The target is dimethylmenaquinone methyltransferase from Pseudomonadota: MVDTAKYREVLEARLTELQARLQEIDEALDSHQSKDWEELATEREGDEVLEQMGSSGRVEITKIKAALDRVDEGEFGYCVSCGDEISAERLDVVPHTPFCRNCADKRG

The starting binder is a nanobody: QLQLVESGGGLVQAGGSMRLSCAASGTTGYYLMGWHRQAPGKQRELVARIYDDGTRYDDSVKGRFTISRDNTKNTVYLQMNSLKVEDTAVYYCAARELDELVGYSRKPYWGQGTQVTVSS

The site has a helical face and an adjoining loop. The binder's CDR3 lies along the helix, with Leu101, Val102, Tyr104 and Arg106 meeting target residues between Val59 and Arg70. CDR2 takes the loop, where Tyr51 rests on the target's Val80 to Gly83 stretch, and Arg49 and Arg56 both pair with target Glu75.

Numbering is sequential along each chain and follows no antibody scheme. All structures and outcomes here are computed predictions, and none comes from an assay.

## Variant 1

For binding to the target, R49Y/R96K is predicted to be detrimental. Binder Arg49 and Arg96 form salt bridges with target Glu75 and Glu73, respectively. Tyrosine removes the first charge, while lysine keeps the second on a shorter side chain. The variant cannot be placed reliably, and the two effects cannot be separated.

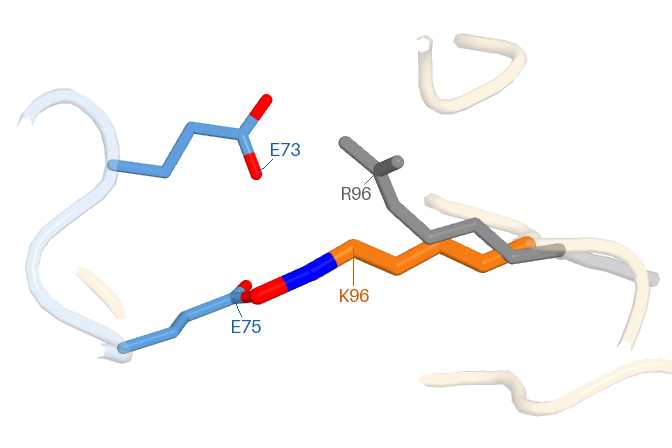
R96K near target Glu73 and Glu75, with the old side chain gray, the new one orange and target residues blue. Each close-up shows one of several predicted models, with close polar atoms joined by dashes; only those that persist from model to model count as bonds in the text.

## Variant 2

Next is G103Y, and the computed verdict is a loss. Binder Gly103, in CDR3, only grazes target Val80, Pro98 and Phe99. This version of the loop may struggle to accommodate a ring, but there is no dependable model of the complex to show why.

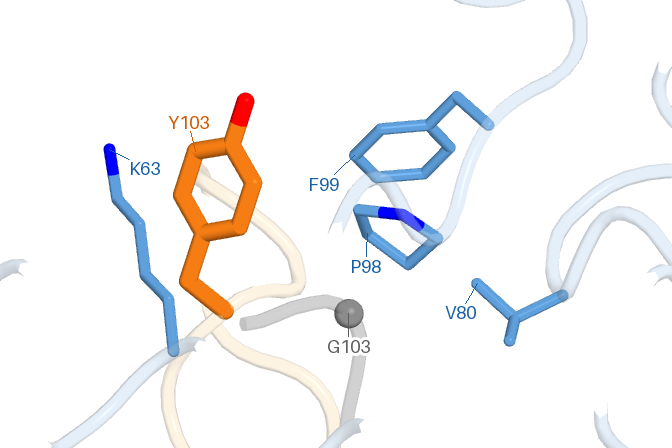
G103Y laid onto the earlier design's pose, with target Lys63, Val80, Pro98 and Phe99.

## Variant 3

Applied to this binder, R49Y/Y51D is predicted to be strongly detrimental. The salt bridge from Arg49 to target Glu75 is no longer possible, and the ring covering target Val80 to Gly83 becomes a small carboxylate, which is costly to bury. No convincing pose emerges, and either substitution could contribute.

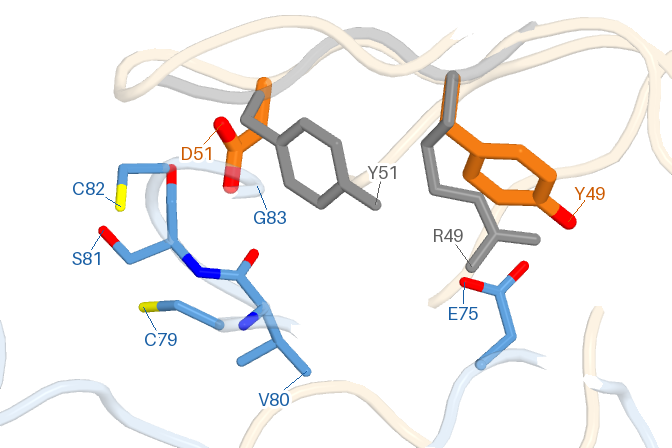
R49Y/Y51D laid onto the earlier design's pose, with target Glu75 and Cys79 to Gly83.

## Variant 4

Consider Y104W. Relative to the incumbent, still the starting design, predicted affinity is raised. In CDR3, Tyr104 lies against target Arg70 and Val80. Tryptophan keeps Arg70 and trades Val80 for Asp69, Glu73 and Glu75, while binder framework Leu46 also reaches Glu75. The broader indole probably covers these charged side chains more fully. Trp104 is carried forward.

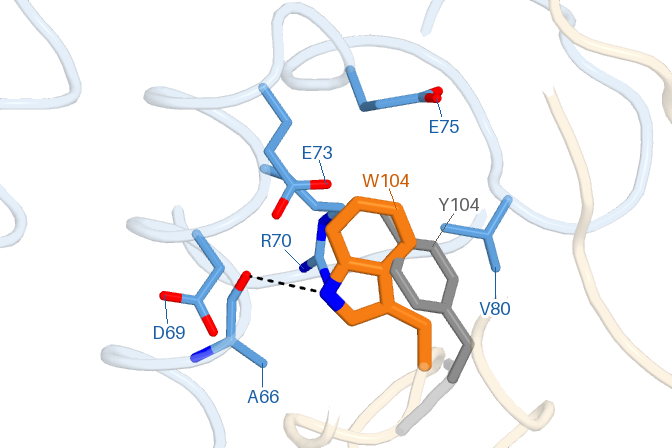
Y104W with target Ala66, Asp69, Arg70, Glu73, Glu75 and Val80.

## Variant 5

Relative to the incumbent, R56Q is expected to bind far worse. Arg56 in CDR2 pairs with target Glu75, hydrogen-bonds to the Gly74 backbone and leans on Tyr78. Glutamine can donate hydrogen bonds but lacks the charge and reach, which may be why the variant finds no secure placement.

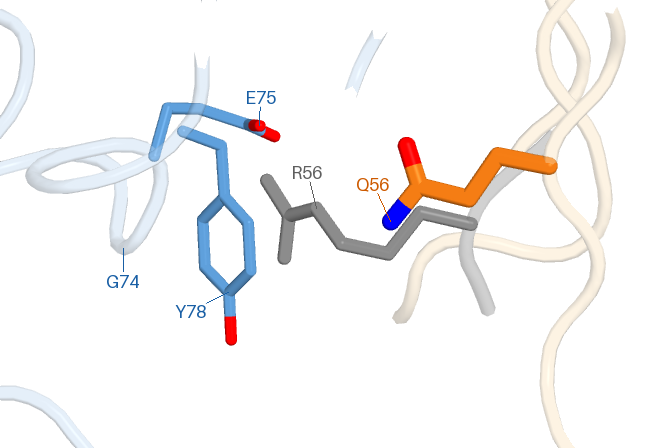
R56Q with target Gly74, Glu75 and Tyr78.

## Variant 6

For binding, V102I/W104G is computed to be highly detrimental. Binder Val102 sits against target Thr62, Lys63 and Ala66, where isoleucine would add bulk. Glycine removes the whole indole from the patch around target Arg70 and loosens the backbone. That seems the likelier cause, though the substitutions come together and the resulting pose is uncertain.

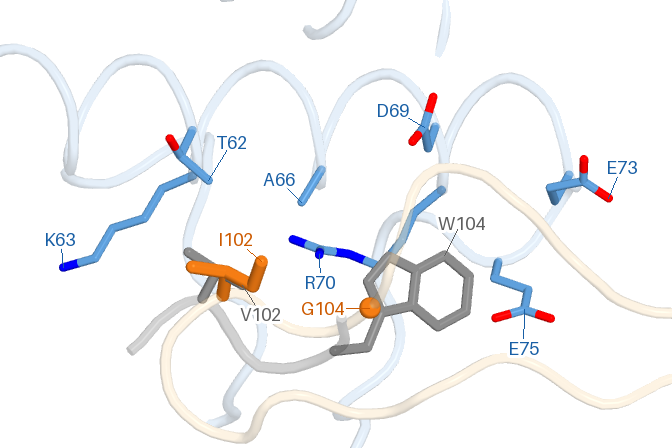
V102I/W104G with target Thr62, Lys63, Ala66, Asp69, Arg70, Glu73 and Glu75.

## Variant 7

With Y51N/G103D, the predicted verdict is a large loss. Asparagine offers little of the surface that Tyr51 lays on the target loop, and aspartate would bring a charge near the nonpolar target residues Val80, Pro98 and Phe99. Both look unfavorable, but no reliable structure shows their new contacts.

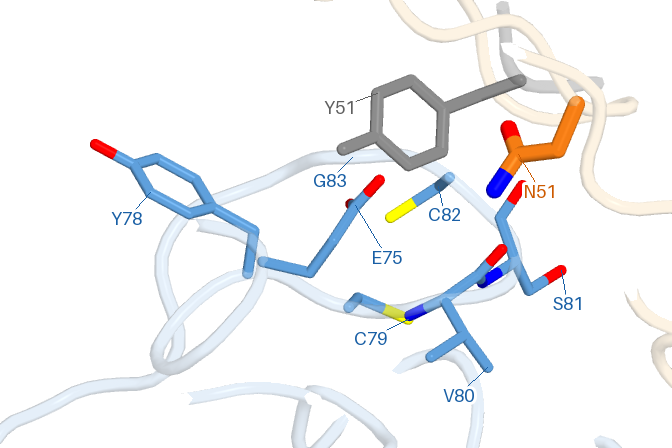
Y51N laid onto the earlier design's pose, with target Glu75 and Tyr78 to Gly83.

## Variant 8

Applied to the incumbent, W104I is predicted to harm binding severely. Isoleucine is hydrophobic, but short and branched where tryptophan spreads flat across target Asp69, Arg70, Glu73 and Glu75. The complex becomes poorly defined, suggesting that hydrophobicity alone is insufficient here.

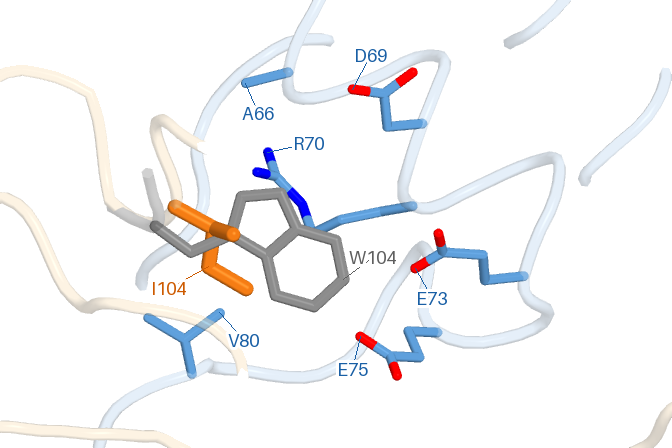
W104I with target Ala66, Asp69, Arg70, Glu73, Glu75 and Val80.

## Variant 9

Consider Y51N alone. Modelled affinity falls far below the incumbent's, so this half of variant 7 is damaging by itself. Its new contacts are unresolved, but a small amide presumably cannot replace the ring's packing against target Val80, Ser81, Cys82 and Gly83.

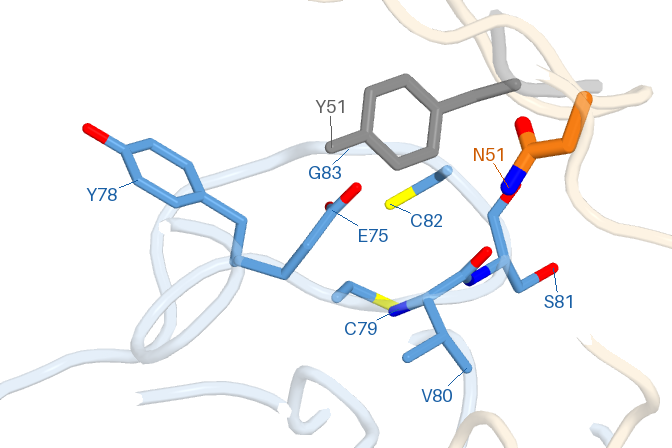
Y51N overlaid on the earlier design's pose, with target Glu75 and Tyr78 to Gly83.

## Variant 10

Against the incumbent, R56Q/G103S is expected to bind much worse. The Arg56 salt bridge to target Glu75 is again removed, while serine adds a small polar group near target Pro98 and Phe99. No trustworthy pose results. Since R56Q alone is already very costly, we learn little about the serine.

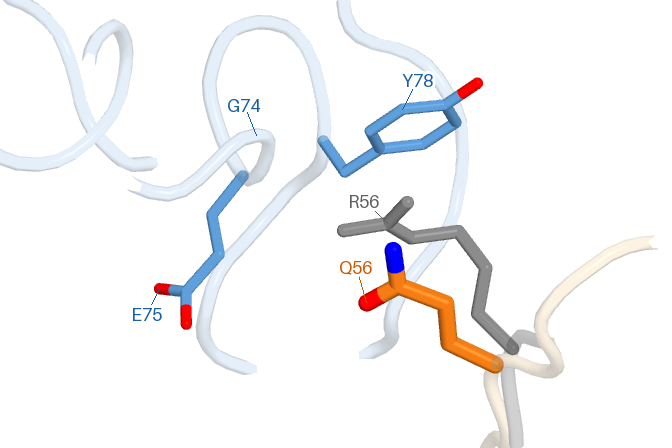
R56Q beside target Gly74, Glu75 and Tyr78.

## Variant 11

For binding to the target, D53R/V102T is predicted to be beneficial. Binder Asp53, originally paired with target Lys106, has no stable contact in the incumbent. Arginine puts a like charge near that lysine, which hardly explains a gain.

Threonine, similar in shape to valine, retains the packing on target Thr62, Lys63 and Ala66 and restores a backbone hydrogen bond to Arg70 seen in the starting design. Binder Leu32 and Leu98 now meet target Val80, and Tyr51 replaces Leu46 against target Glu75. The benefit may come from this resettling, and both substitutions are kept.

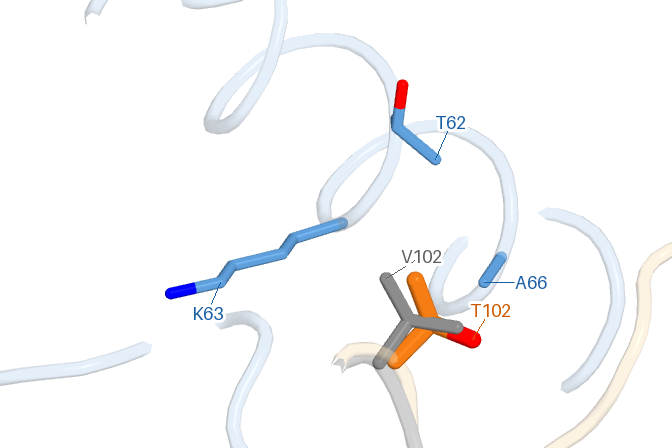
V102T with target Thr62, Lys63 and Ala66.

## Variant 12

For G29A/G103Y, the computed verdict is a gain. Position 29, in CDR1, makes no lasting target contact before or after, but Tyr103 now settles against target Pro98, Phe99 and Arg107. Binder Arg53 adds a backbone hydrogen bond to target Ser81, while Leu101 and Trp104 reach target Thr62 and Ala66, respectively. Binder Leu32 releases target Val80, and Tyr51 releases target Glu75.

The ring's new packing is a plausible cause, yet G103Y alone loses in variant 2. Either Ala29 or the substitutions adopted since may help the loop accommodate it. The pair joins the incumbent.

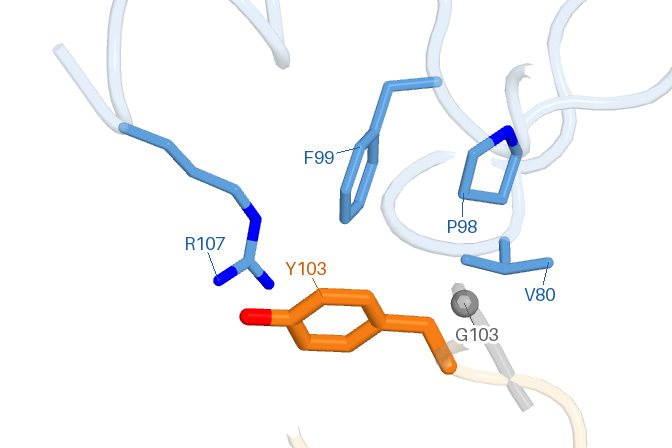
G103Y with target Val80, Pro98, Phe99 and Arg107.

## Variant 13

Applied to this binder, L101S/W104K is predicted to be very detrimental. Serine gives up the leucine's contact with target Thr62. Lysine still touches target Ala66 and forms a salt bridge with Asp69, but lacks the indole's coverage of Arg70 and Glu75. Neighboring Thr102 and Tyr103 lose some packing too. The new charge pair apparently cannot repay the lost surface.

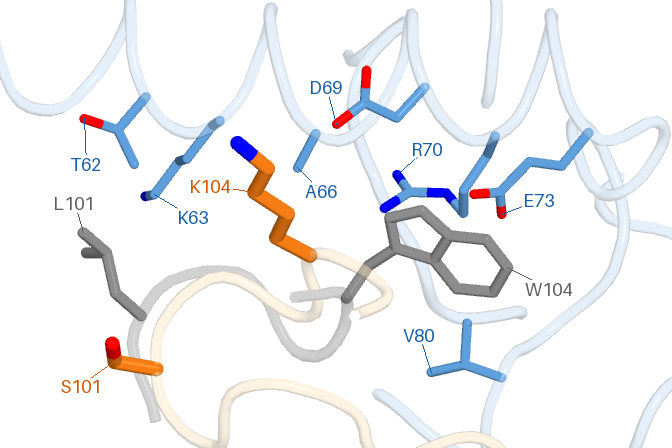
L101S/W104K with target Thr62, Lys63, Ala66, Asp69, Arg70, Glu73 and Val80.

## Variant 14

Consider Y51F. Predicted affinity is lowered relative to the incumbent. Phenylalanine covers the same target stretch, Val80 to Gly83, so local contacts do not explain the loss. Farther away, binder Trp104 lets go of target Asp69, and binder Arg96 switches from Asp69 to Glu73. The hydroxyl may influence how the whole binder sits.

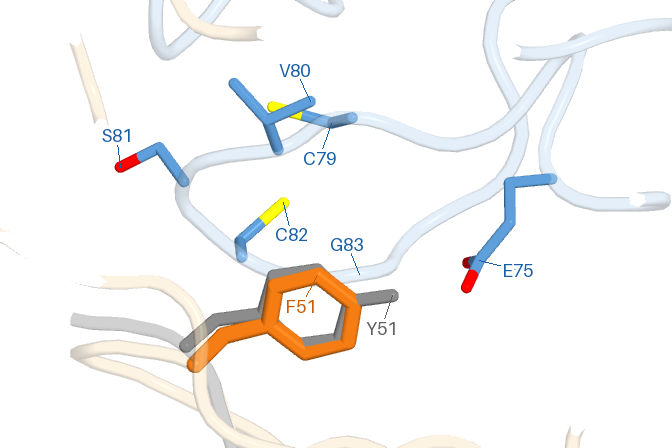
Y51F with target Glu75 and Cys79 to Gly83.

## Variant 15

Relative to the incumbent, Y51S/T55M is expected to bind far worse. Serine hydrogen-bonds to the backbone of target Ser81 but forfeits the ring's packing, and methionine, like threonine, only brushes the loop. Binder Arg49 gains contacts with target Cys79 and Val80, while binder Asp52 and Arg53 lose their backbone bonds to Ser81. The ring probably helps hold CDR2 in register.

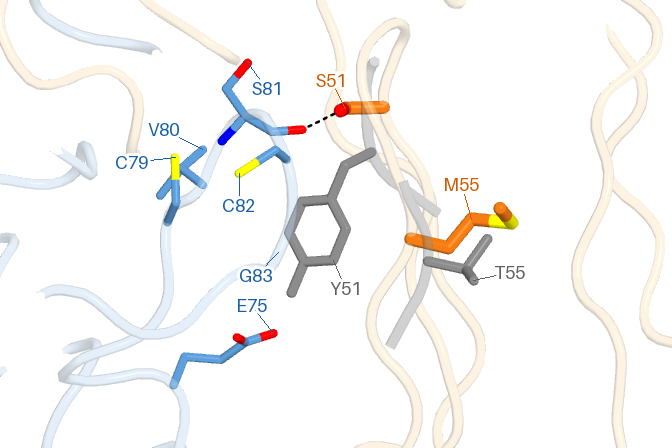
Y51S/T55M with target Glu75 and Cys79 to Gly83.

## Variant 16

For binding, Y51H/L101T is modelled as strongly detrimental. Histidine preserves the loop packing and even hydrogen-bonds to the backbone of target Val80. Threonine loses the leucine's hold on target Thr62 and merely skims Val59 and Lys63. Binder Leu98 also leaves Val80, and Trp104 loses its hydrogen bond to target Asp69. A looser CDR3 may be responsible, but neither substitution is isolated.

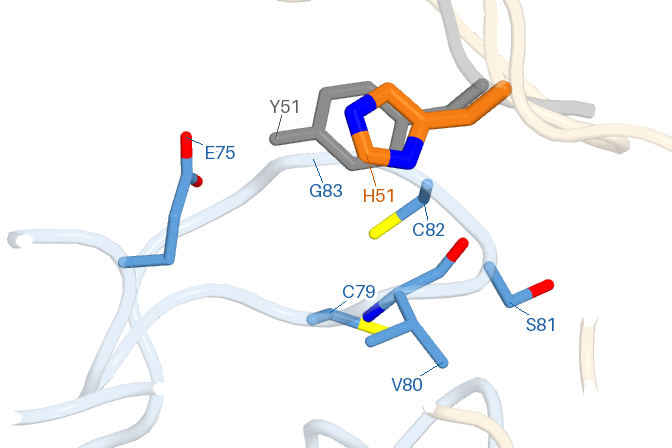
Y51H with target Glu75 and Cys79 to Gly83.

## Variant 17

With T55A/R56G, the predicted verdict is a heavy loss. Binder Thr55 has only a glancing contact with target Cys82, whereas Arg56 holds target Glu75 and Tyr78. Neither replacement maintains a contact. Given variant 5, the missing arginine is the likelier cause.

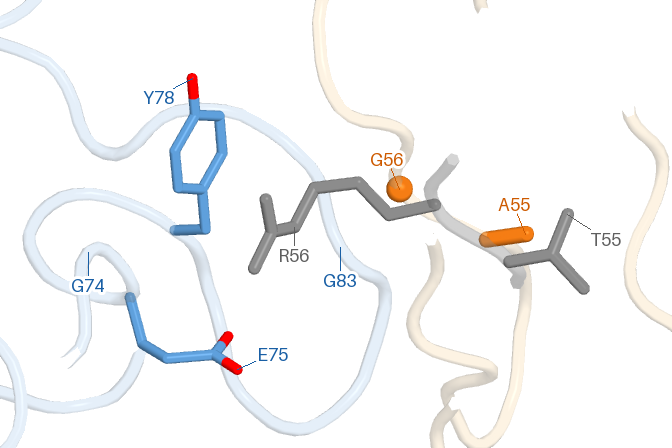
T55A/R56G with target Gly74, Glu75, Tyr78 and Gly83.

## Variant 18

Applied to the incumbent, Y51W/R53G is predicted to be highly detrimental to binding. Tryptophan may be too large for the tyrosine's place on the target loop. Glycine removes the Arg53 side chain and may loosen a backbone that bonds to target Ser81. With no credible pose, both explanations remain open.

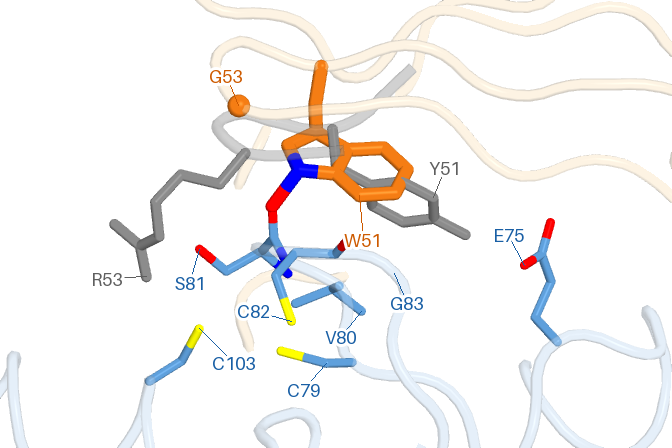
Y51W/R53G with target Glu75, Cys79 to Gly83 and Cys103.

## Variant 19

Consider R56M/R106Y. Computed affinity is sharply lowered against the incumbent. Methionine keeps a long side chain but cannot form a salt bridge with target Glu75. Tyrosine puts a rigid ring where the flexible Arg106 lies along target Lys65, Ala66 and Asp69. The placement is uncertain, and losing Arg56 could account for the result whatever Tyr106 does.

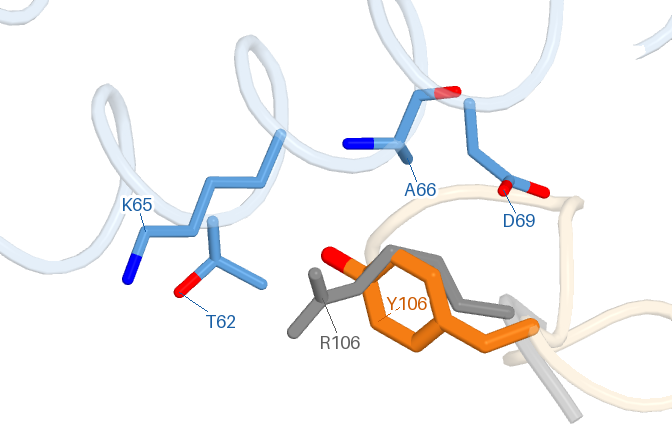
R106Y with target Thr62, Lys65, Ala66 and Asp69.

## The resulting design

The best design is variant 12, which carries G29A/D53R/V102T/G103Y/Y104W and is predicted to bind far better than the start, with a confidently modelled interface.

Its sequence is: QLQLVESGGGLVQAGGSMRLSCAASGTTAYYLMGWHRQAPGKQRELVARIYDRGTRYDDSVKGRFTISRDNTKNTVYLQMNSLKVEDTAVYYCAARELDELTYWSRKPYWGQGTQVTVSS

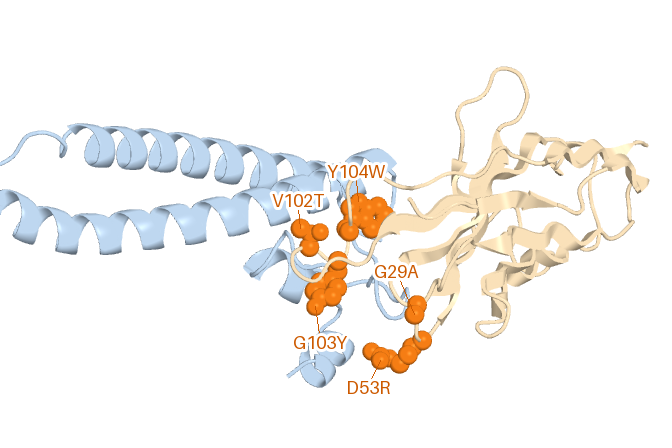
The whole final complex, with the target pale blue, the binder pale orange and side chains that differ from the start as orange spheres.

## What this target wants

In CDR2, the predictions favor tyrosine at 51, against target Val80 to Gly83, and arginine at 56, reaching target Glu75 and Tyr78. Every variant replacing either fares worse, even the conservative Y51F. Binder Arg49 also pairs with Glu75, and the backbone at 52 and 53 bonds to target Ser81, though neither feature is tested alone.

In CDR3, they favor a broad aromatic surface at 104, where tryptophan beats both tyrosine and isoleucine. Tyrosine at 103 can cover target Pro98 and Phe99, but its value depends on the surrounding sequence. Leucine at 101, threonine at 102 and arginine at 106 line the target helix, with support only from paired substitutions.

The predictions argue against shrinking the rings at 51 and 104, removing positive charge opposite target Glu75, or trading broad packing for an isolated hydrogen bond or salt bridge.